# Side-chain swaps in an antibody Fv against a Sphingomonas NTF2 family protein

Target, a nuclear transport factor 2 (NTF2) family protein from Sphingomonas: MSQQNVQAIRRLYEAFAQGDMDAFERGCSRDILWNEAEGSLYAGGNPYRSFSAVLTGVFAPTLRDFEDFRCNVEKLIDAGDYVIGTGRYRGTHKTTGKSLSAQFCHVMHVDQQGKLESVQEYVDTLQEAEVSGRTERIAEELRIPQPAM

Starting antibody Fv: VH: DVQLQESGPSLVKPSQTLSLTCSVTGDFDDDDDWSWIRKFPGNRLEYMGYVNYDGDTSYNPSLKSRISITRDTSKNQYYLDLNSVTTEDTATYYCANDNLRYWGQGTLVTVSA VL: DIVLTQSPATLSVTPGNSVSLSCRASQSVDNNLHWYQQKSHESPRLLIKYIVIRASGIPSRFRGRGRGTRFRLSINSVETEDFGMYFCQQSETENLTFGGGTKLEIK

In silico complex, binder last:
Amino acid sequence: MSQQNVQAIRRLYEAFAQGDMDAFERGCSRDILWNEAEGSLYAGGNPYRSFSAVLTGVFAPTLRDFEDFRCNVEKLIDAGDYVIGTGRYRGTHKTTGKSLSAQFCHVMHVDQQGKLESVQEYVDTLQEAEVSGRTERIAEELRIPQPAM
Amino acid sequence: DVQLQESGPSLVKPSQTLSLTCSVTGDFDDDDDWSWIRKFPGNRLEYMGYVNYDGDTSYNPSLKSRISITRDTSKNQYYLDLNSVTTEDTATYYCANDNLRYWGQGTLVTVSA
Amino acid sequence: DIVLTQSPATLSVTPGNSVSLSCRASQSVDNNLHWYQQKSHESPRLLIKYIVIRASGIPSRFRGRGRGTRFRLSINSVETEDFGMYFCQQSETENLTFGGGTKLEIK
């Protein structure tokens, strides 16, 4: 059934790319557990315990904050009950105008009904912080001294 | 897809109870909220309340003393009762589910002596 | 209650042109702002949920934006089937409220 798991996950990536959130939801377990990478833009809501929580806490804010956001999956690795998706996020942050090109890895558990049951995201969090202006805000809060010239 | 259909009287006298039925067919999720909304003359929409899959209700505070929303899961129907109506309750009444994604076609109820 | 104020009340447009409709909330609704279309003699139709997410089957010419208390619905290159009423709706509280609507009409 692991080949079917890869196809189920491929359909989820396709549904997101098309903005078809109803199709995405149908591919999710009712009790989905979703974790954004620690230190990433939307990790403050971890863990997300329903698709509704993922939609409101992750997907909607992502599409609100980035112009032309894309989740470009490059590999789907069959790991039995798990599927590992690797690829790259792209988009332009609407406030800063900076371009995102961040590597990601998704570790996804698929249940016996072929539904996505859990996600753990890993991502280039430094790039997310820089693109969103968070690193500049952190540096200002710390008031890091500049050497005298 | 899901289909919702309102049914009930189109004319109700003041002080009576307005009673409507929403019949649901198609591929719907049993754990959705089941809502009633009305549209007044002049295009103002008012949310009336819901009943959820556990049978719990939440009502618009302005209607709380007069409204009852119930369901019959064996018939896939849910009901609106609005007591002590006045001419100000004249409106088109809609049922909806899935967080107001699917709506019935609406039924005009006129409250008149 | 959270009051949603829509403007303008009426917007006249020639098909092919683009428009933007405004919705302002009396207090923050976070991401819980949705848009509906209602054509004459039809029930309301969900267009956009959670500010930016198009409902299934909604053309890409409909786009939402905004944050907190200020929101807009954009329609690129208005088509003849787009004329009708547009409502915003908040779900931040259990007592859902709707805006007063914007009528989009042919110029």
């Amino acid at each position: 059934m692991s080949q079917q798991n890869v196809q189920a996950i491929r359909r989820l990536y396709e549904a997101f790319a098309q903005g078809d959130m109803d199709a995405f939801e149908r591919g999710c377990s009712r009790d989905i557990l979703w974790n954004e990478a620690e230190g990433s833009l939307y990790a403050g809501g971890n863990p997300y315990r329903s698709f509704s929580a993922v939609l409101t806490g992750v997907f909607a804010p992502t599409l609100r904050d980035f112009e032309d956001f894309r989740c470009n999956v490059e590999k789907l690795i069959d790991a039995g009950d798990y599927v590992i998706g690797t690829g790259r996020y792209r988009g332009t942050h609407k406030t800063t105008g900076k371009s995102l090109s961040a590597q990601f890895c998704h570790v996804m558990h698929v249940d016996q009904q072929g539904k996505l049951e859990s996600v753990q995201e890993y991502v280039d969090t430094l790039q997310e912080a820089e693109v969103s202006g968070r690193t500049e805000r952190i540096a200002e809060e710390l008031r890091i001294p500049q050497p005298a010239m | 897809d899901v289909q919702l259909q309102e049914s009930g009287p189109s004319l109700v006298k003041p002080s009576q109870t307005l009673s409507l039925t929403c019949s649901v067919t198609g591929d719907f999720d049993d754990d959705d909220d089941w809502s009633w909304i009305r549209k007044f003359p002049g295009n103002r929409l008012e949310y009336m309340g819901y009943v959820n899959y556990d049978g719990d209700t939440s009502y618009n505070p302005s209607l709380k003393s007069r409204i009852s929303i119930t369901r019959d899961t064996s018939k896939n129907q849910y009901y609106l009762d609005l007591n002590s109506v006045t001419t100000e309750d004249t409106a088109t009444y809609y049922c909806a589910n899935d967080n107001l994604r699917y709506w019935g076609q609406g039924t005009l109820v006129t409250v008149s002596a | 209650d959270i009051v949603l104020t829509q403007s303008p009340a009426t917007l006249s447009v020639t098909p092919g042109n683009s428009v933007s409709l405004s919705c302002r909330a009396s207090q923050s609704v976070d991401n819980n702002l949705h848009w509906y279309q209602q054509k004459s003699h039809e029930s309301p139709r969900l267009l956009i949920k959670y500010i930016v997410i198009r409902a299934s089957g909604i053309p890409s010419r409909f786009r939402g934006r905004g944050r907190g208390t200020r929101f807009r619905l954009s329609i690129n290159s208005v088509e003849t089937e787009d004329f009708g009423m547009y409502f915003c709706q908040q779900s931040e509280t259990e007592n859902l409220t709707f805006g007063g609507g914007t009528k989009l009409e042919i110029k």

The site consisted mainly of helical target residues, including M21, D22, L55, T56, A60, P61, L63, R64 and D65, together with R30 in a loop. Binder residues are marked HC (heavy chain) or LC (light chain) and numbered sequentially along each chain, not by an antibody numbering scheme.

In the starting model, LC Y50, V52 and I53 of CDR-L2 lay against a largely nonpolar stretch of the target, and LC N31 formed a hydrogen bond to target R64. Salt bridges joined HC D31 to target R30, HC R101 and LC K49 to target D22, LC R63 to target E67, and LC R67 to target D65.

All structures and outcomes here were computed, and none was measured in an assay. Each round was compared with the incumbent, the best design up to that point.

## CDR-L2 and the helical surface

Round 1 made the swap LC I53F, which was predicted to impair binding severely. The isoleucine had packed against target M21, L55 and A60, whereas the phenylalanine variant could not be placed on the target with confidence. Both side chains are hydrophobic, so the likely problem was shape: a broad, rigid ring may not fit where a branched aliphatic group did. LC I53 was retained.

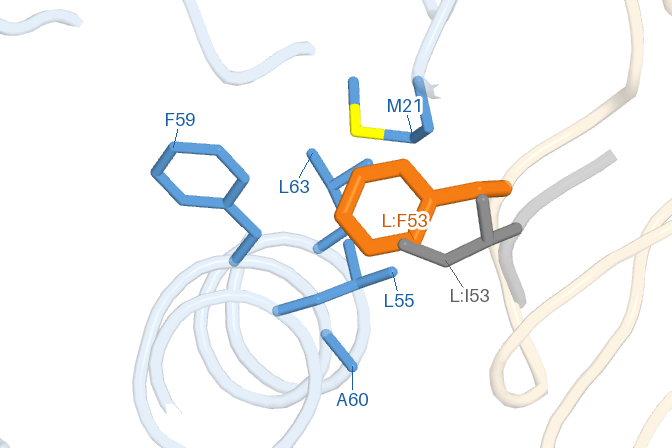
LC I53F with target M21, L55, F59, A60 and L63; in all close-ups the old side chain is gray, the new one orange and the target's residues blue. Dashes in these pictures mark polar contacts in a single prediction; only those that persist from model to model count as bonds in the text.

In round 2, LC Y50F gave a design expected to be a weaker binder. The tyrosine had rested on target L55 and T56, and without its hydroxyl the model found no reliable arrangement of the complex. A polar group on the ring may be useful beside a threonine, although no hydrogen bond from the tyrosine had been identified. The incumbent was unchanged.

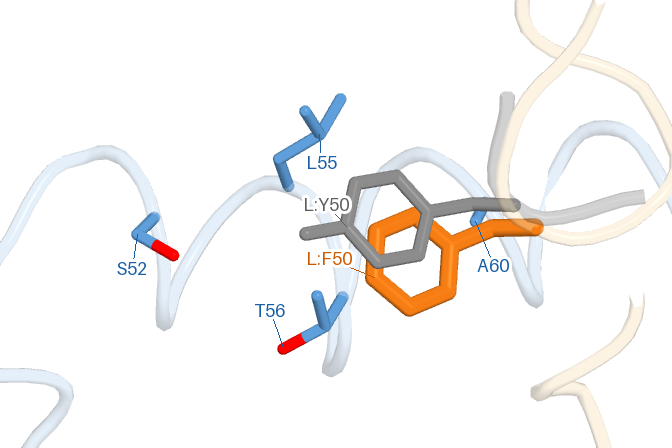
LC Y50F beside target S52, L55, T56 and A60.

## CDR-L1, CDR-L2 and the neighborhood of target R64

Round 3 introduced LC N31P, and predicted affinity rose. The asparagine's hydrogen bond to target R64 disappeared, and the proline only grazed target T56. However, the neighboring LC D30 now packed against R64 and formed a salt bridge with it. Proline restricts the backbone and may have turned the CDR-L1 loop so that a charge pair replaced a neutral hydrogen bond. This design became the incumbent.

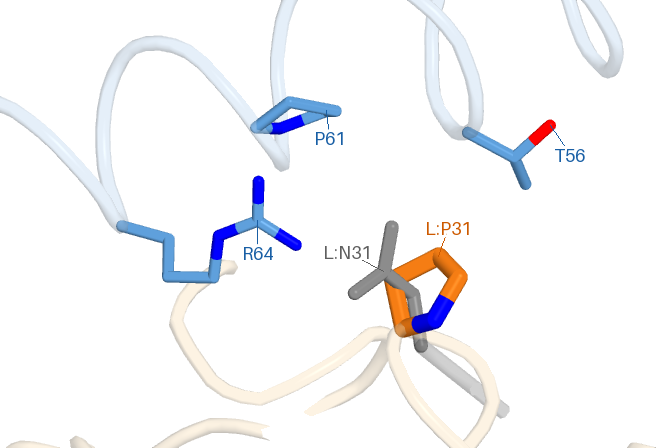
LC N31P near target T56, P61 and R64.

Round 4 combined LC K49R with LC V52R, a pair strongly disfavored by the calculation. In the incumbent, the framework residue LC K49 made only marginal contact with target D22, while LC V52 sat against target L63 and R64. The variant had no dependable binding geometry. An arginine at LC 52 would bring a long, positive side chain next to a leucine and another arginine, which is a plausible cause, but the two swaps were not tested separately. Both were discarded.

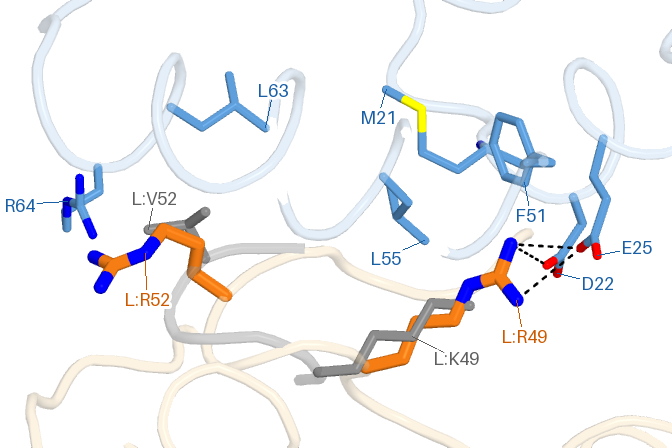
LC K49R and LC V52R with target M21, D22, E25, F51, L55, L63 and R64.

LC Y50E, in round 5, was predicted to be very damaging. The tyrosine's packing on target L55 and T56 gave way to an uncertain complex. Glutamate offers no flat ring to lay on this surface, and its charge would be costly to shield from water beside a leucine. Polarity alone was apparently insufficient here, and the tyrosine stayed.

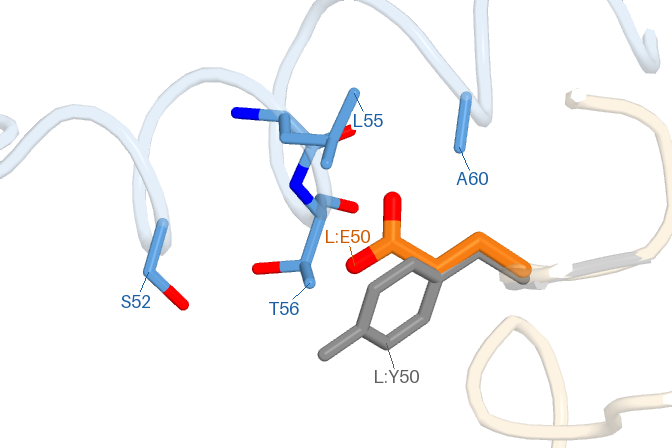
LC Y50E, with the variant laid onto the earlier design's pose, beside target S52, L55, T56 and A60.

## CDR-H1 and CDR-L2

Round 6 paired HC D31E with LC Y50H and was predicted to improve binding. The contact partners were the same before and after: HC E31 kept the salt bridge to target R30, and LC H50 packed on target L55 and T56. The longer acid may reach the arginine more easily. Histidine, like tyrosine but unlike phenylalanine or glutamate, combines a ring with hydrogen-bonding ability. Neither swap could be credited individually, and both were carried into the new incumbent.

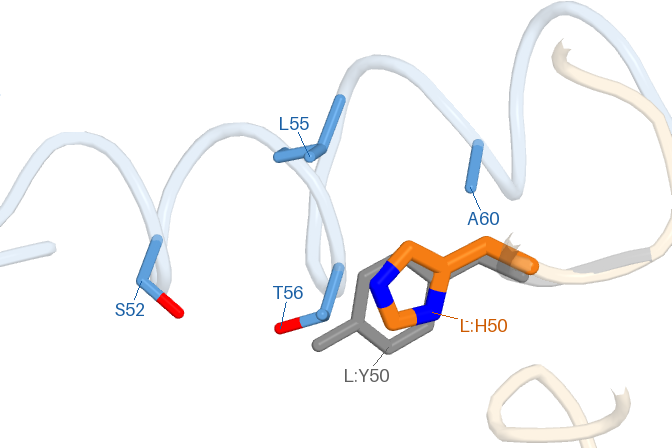
LC Y50H next to target S52, L55, T56 and A60.

With LC I53V in round 7, predicted affinity fell sharply. The isoleucine had still been touching target M21, L55 and A60, but the valine variant was not confidently docked. Valine is just one carbon smaller and may have been too short to span these three residues. Together with the phenylalanine result, this suggested a requirement for close steric fit, so the isoleucine was kept.

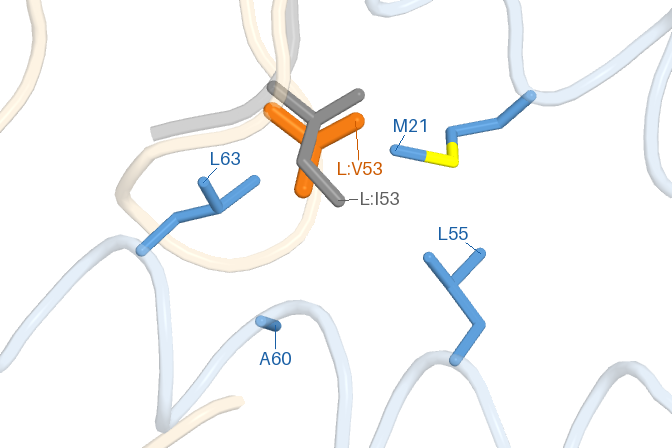
LC I53V among target M21, L55, A60 and L63.

Round 8 tested HC D29E together with LC I51W, and the result was expected to be a much weaker binder. HC D29 had only brushed target R30, whereas LC I51 had packed against target R64. The model could not settle on a position for the variant. Tryptophan's bulk may have crowded R64, which also paired with LC D30, although a contribution from the HC swap could not be excluded. Neither was adopted.

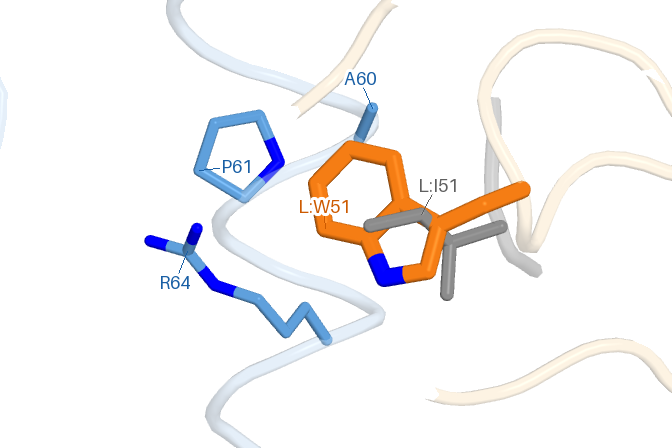
LC I51W with target A60, P61 and R64.

## CDR-L1 and adjoining positions

The round 9 swap, LC N32D, was predicted to impair binding markedly. Both the asparagine and the aspartate made only faint contact with target T56, so the contacts did not explain the result. An unpaired charge near the interface, or a disturbance of the loop, might have been responsible. LC N32 remained in place.

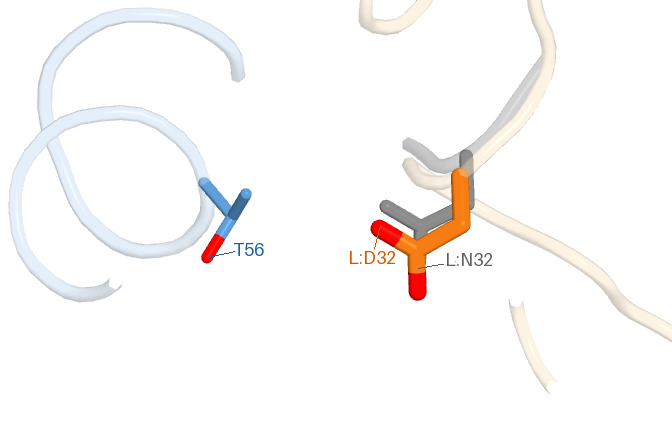
LC N32D near target T56.

In round 10, the calculation strongly disfavored LC D30L. The aspartate had both packed against target R64 and formed a salt bridge with it, and the leucine variant yielded no trustworthy complex. Leucine could in principle lie along the arginine's aliphatic stem, but it cannot pair with the charged tip. This suggested that the acid mattered, and it was retained.

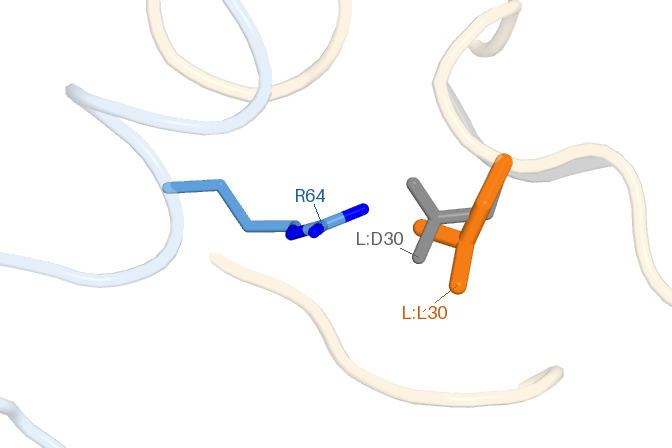
LC D30L, shown with the variant laid onto the earlier design's pose, beside target R64.

Round 11 made the swap LC P31I, and predicted affinity rose substantially. The proline, which by then rested on target T56, was replaced by a side chain that packed against target A60, P61 and R64. Three other contacts were lost: the packing of LC D30 on R64 (their salt bridge survived), the packing of LC H50 on target L55, and a salt bridge that LC K49 had regained with target D22. Covering the nonpolar surface of an alanine, a proline and an arginine stem apparently outweighed these losses. The variant took over as incumbent.

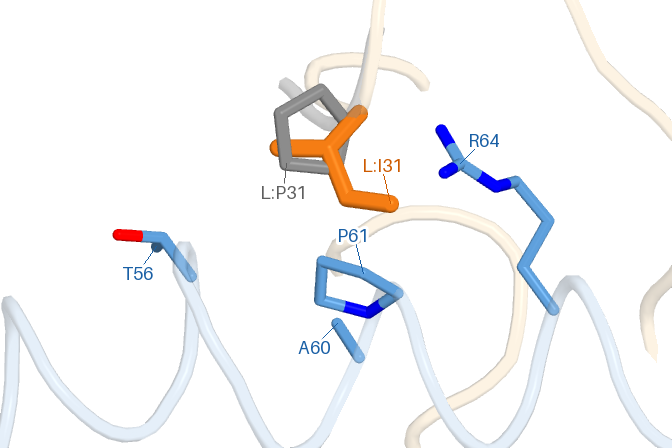
LC P31I with target T56, A60, P61 and R64.

LC D30N and LC V52Y were introduced together in round 12 and were predicted to be highly damaging. Previously, LC D30 had paired with target R64, and LC V52 had nestled against target A60, L63 and R64. Afterwards, the binding mode was uncertain. Asparagine removes the charge needed for the salt bridge, while tyrosine puts a large ring in a space occupied by a small side chain. Either could account for the outcome, and the incumbent stood.

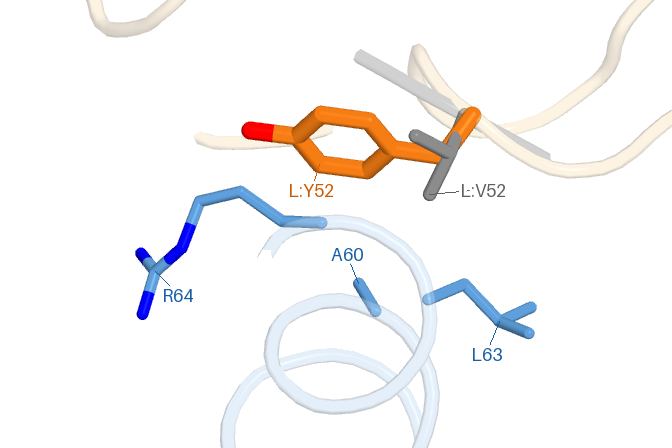
LC V52Y against target A60, L63 and R64.

Round 13 combined HC E31Q with LC V52Y, and this design was expected to bind far more weakly. The incumbent had the HC E31 salt bridge to target R30 and the valine's packing on target A60, L63 and R64, while the variant could not be positioned reliably. Every design with a larger residue at LC 52 had fared badly, which was consistent with limited room there. Each had also carried a second swap, in this case one that neutralized a salt-bridging acid, so the cause remained unresolved. Both swaps were dropped.

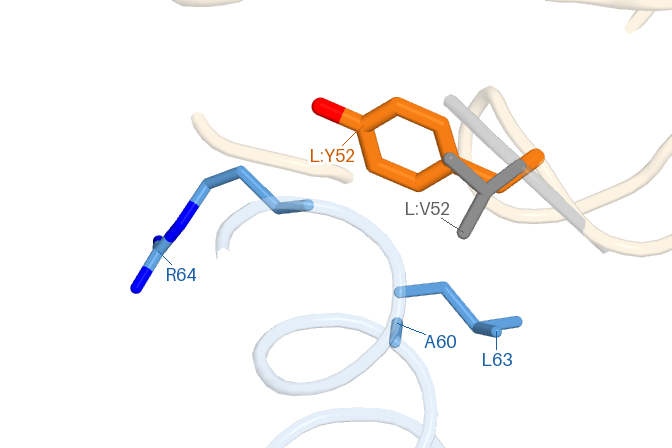
LC V52Y alongside target A60, L63 and R64.

In round 14, LC I31Q was predicted to weaken binding greatly. The isoleucine had covered target A60, P61 and R64, and no well-defined complex emerged with glutamine. A flexible amide probably matches this nonpolar patch poorly, in keeping with the advantage of both proline and isoleucine over the original asparagine. LC I31 was kept.

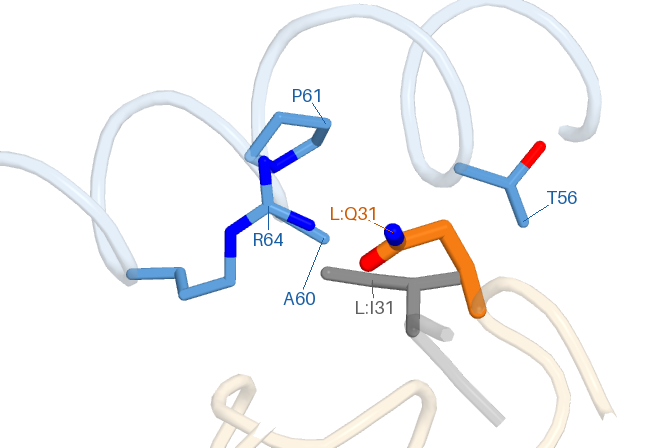
LC I31Q near target T56, A60, P61 and R64.

## The resulting interface

The best design overall came from round 11 and differed from the start by HC D31E, LC N31I and LC Y50H. It was expected to be a much stronger binder than the starting Fv, and its interface was modelled with confidence.

Its sequence: VH: DVQLQESGPSLVKPSQTLSLTCSVTGDFDDEDDWSWIRKFPGNRLEYMGYVNYDGDTSYNPSLKSRISITRDTSKNQYYLDLNSVTTEDTATYYCANDNLRYWGQGTLVTVSA VL: DIVLTQSPATLSVTPGNSVSLSCRASQSVDINLHWYQQKSHESPRLLIKHIVIRASGIPSRFRGRGRGTRFRLSINSVETEDFGMYFCQQSETENLTFGGGTKLEIK

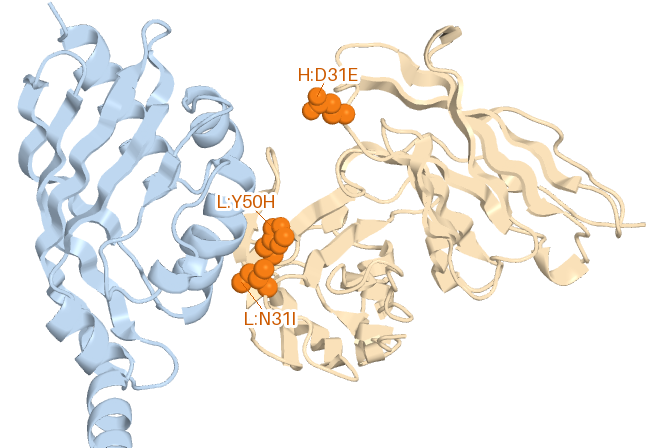
The whole final complex, with the target pale blue, the binder pale orange and the side chains that differ from the start as orange spheres.

## What the predictions favor against this target

The predictions favored closely fitted aliphatic side chains on the helical surface. Isoleucine was preferred at LC 31, against target A60, P61 and R64, and at LC 53, against target M21, L55 and A60. LC I51 and V52 completed the packing around R64, although their replacements were tested only in pairs. At LC 50, beside target T56, the results were consistent with a preference for a ring bearing a polar group, as in histidine or tyrosine.

Complementary charges bordered this core. An acid was favored at LC 30 opposite target R64, and HC E31 paired with target R30. HC R101 and LC R67 bridged to target D22 and D65, respectively, but were never varied, and LC R67 also lay close to the like charge of R64.

The calculations argued against phenylalanine or valine at LC 53, polar amides at LC 31, phenylalanine or glutamate at LC 50, aspartate at LC 32, and leucine in place of the acid at LC 30. With less certainty, they also discouraged bulky residues at LC 51 and 52 and loss of the charge at HC 31.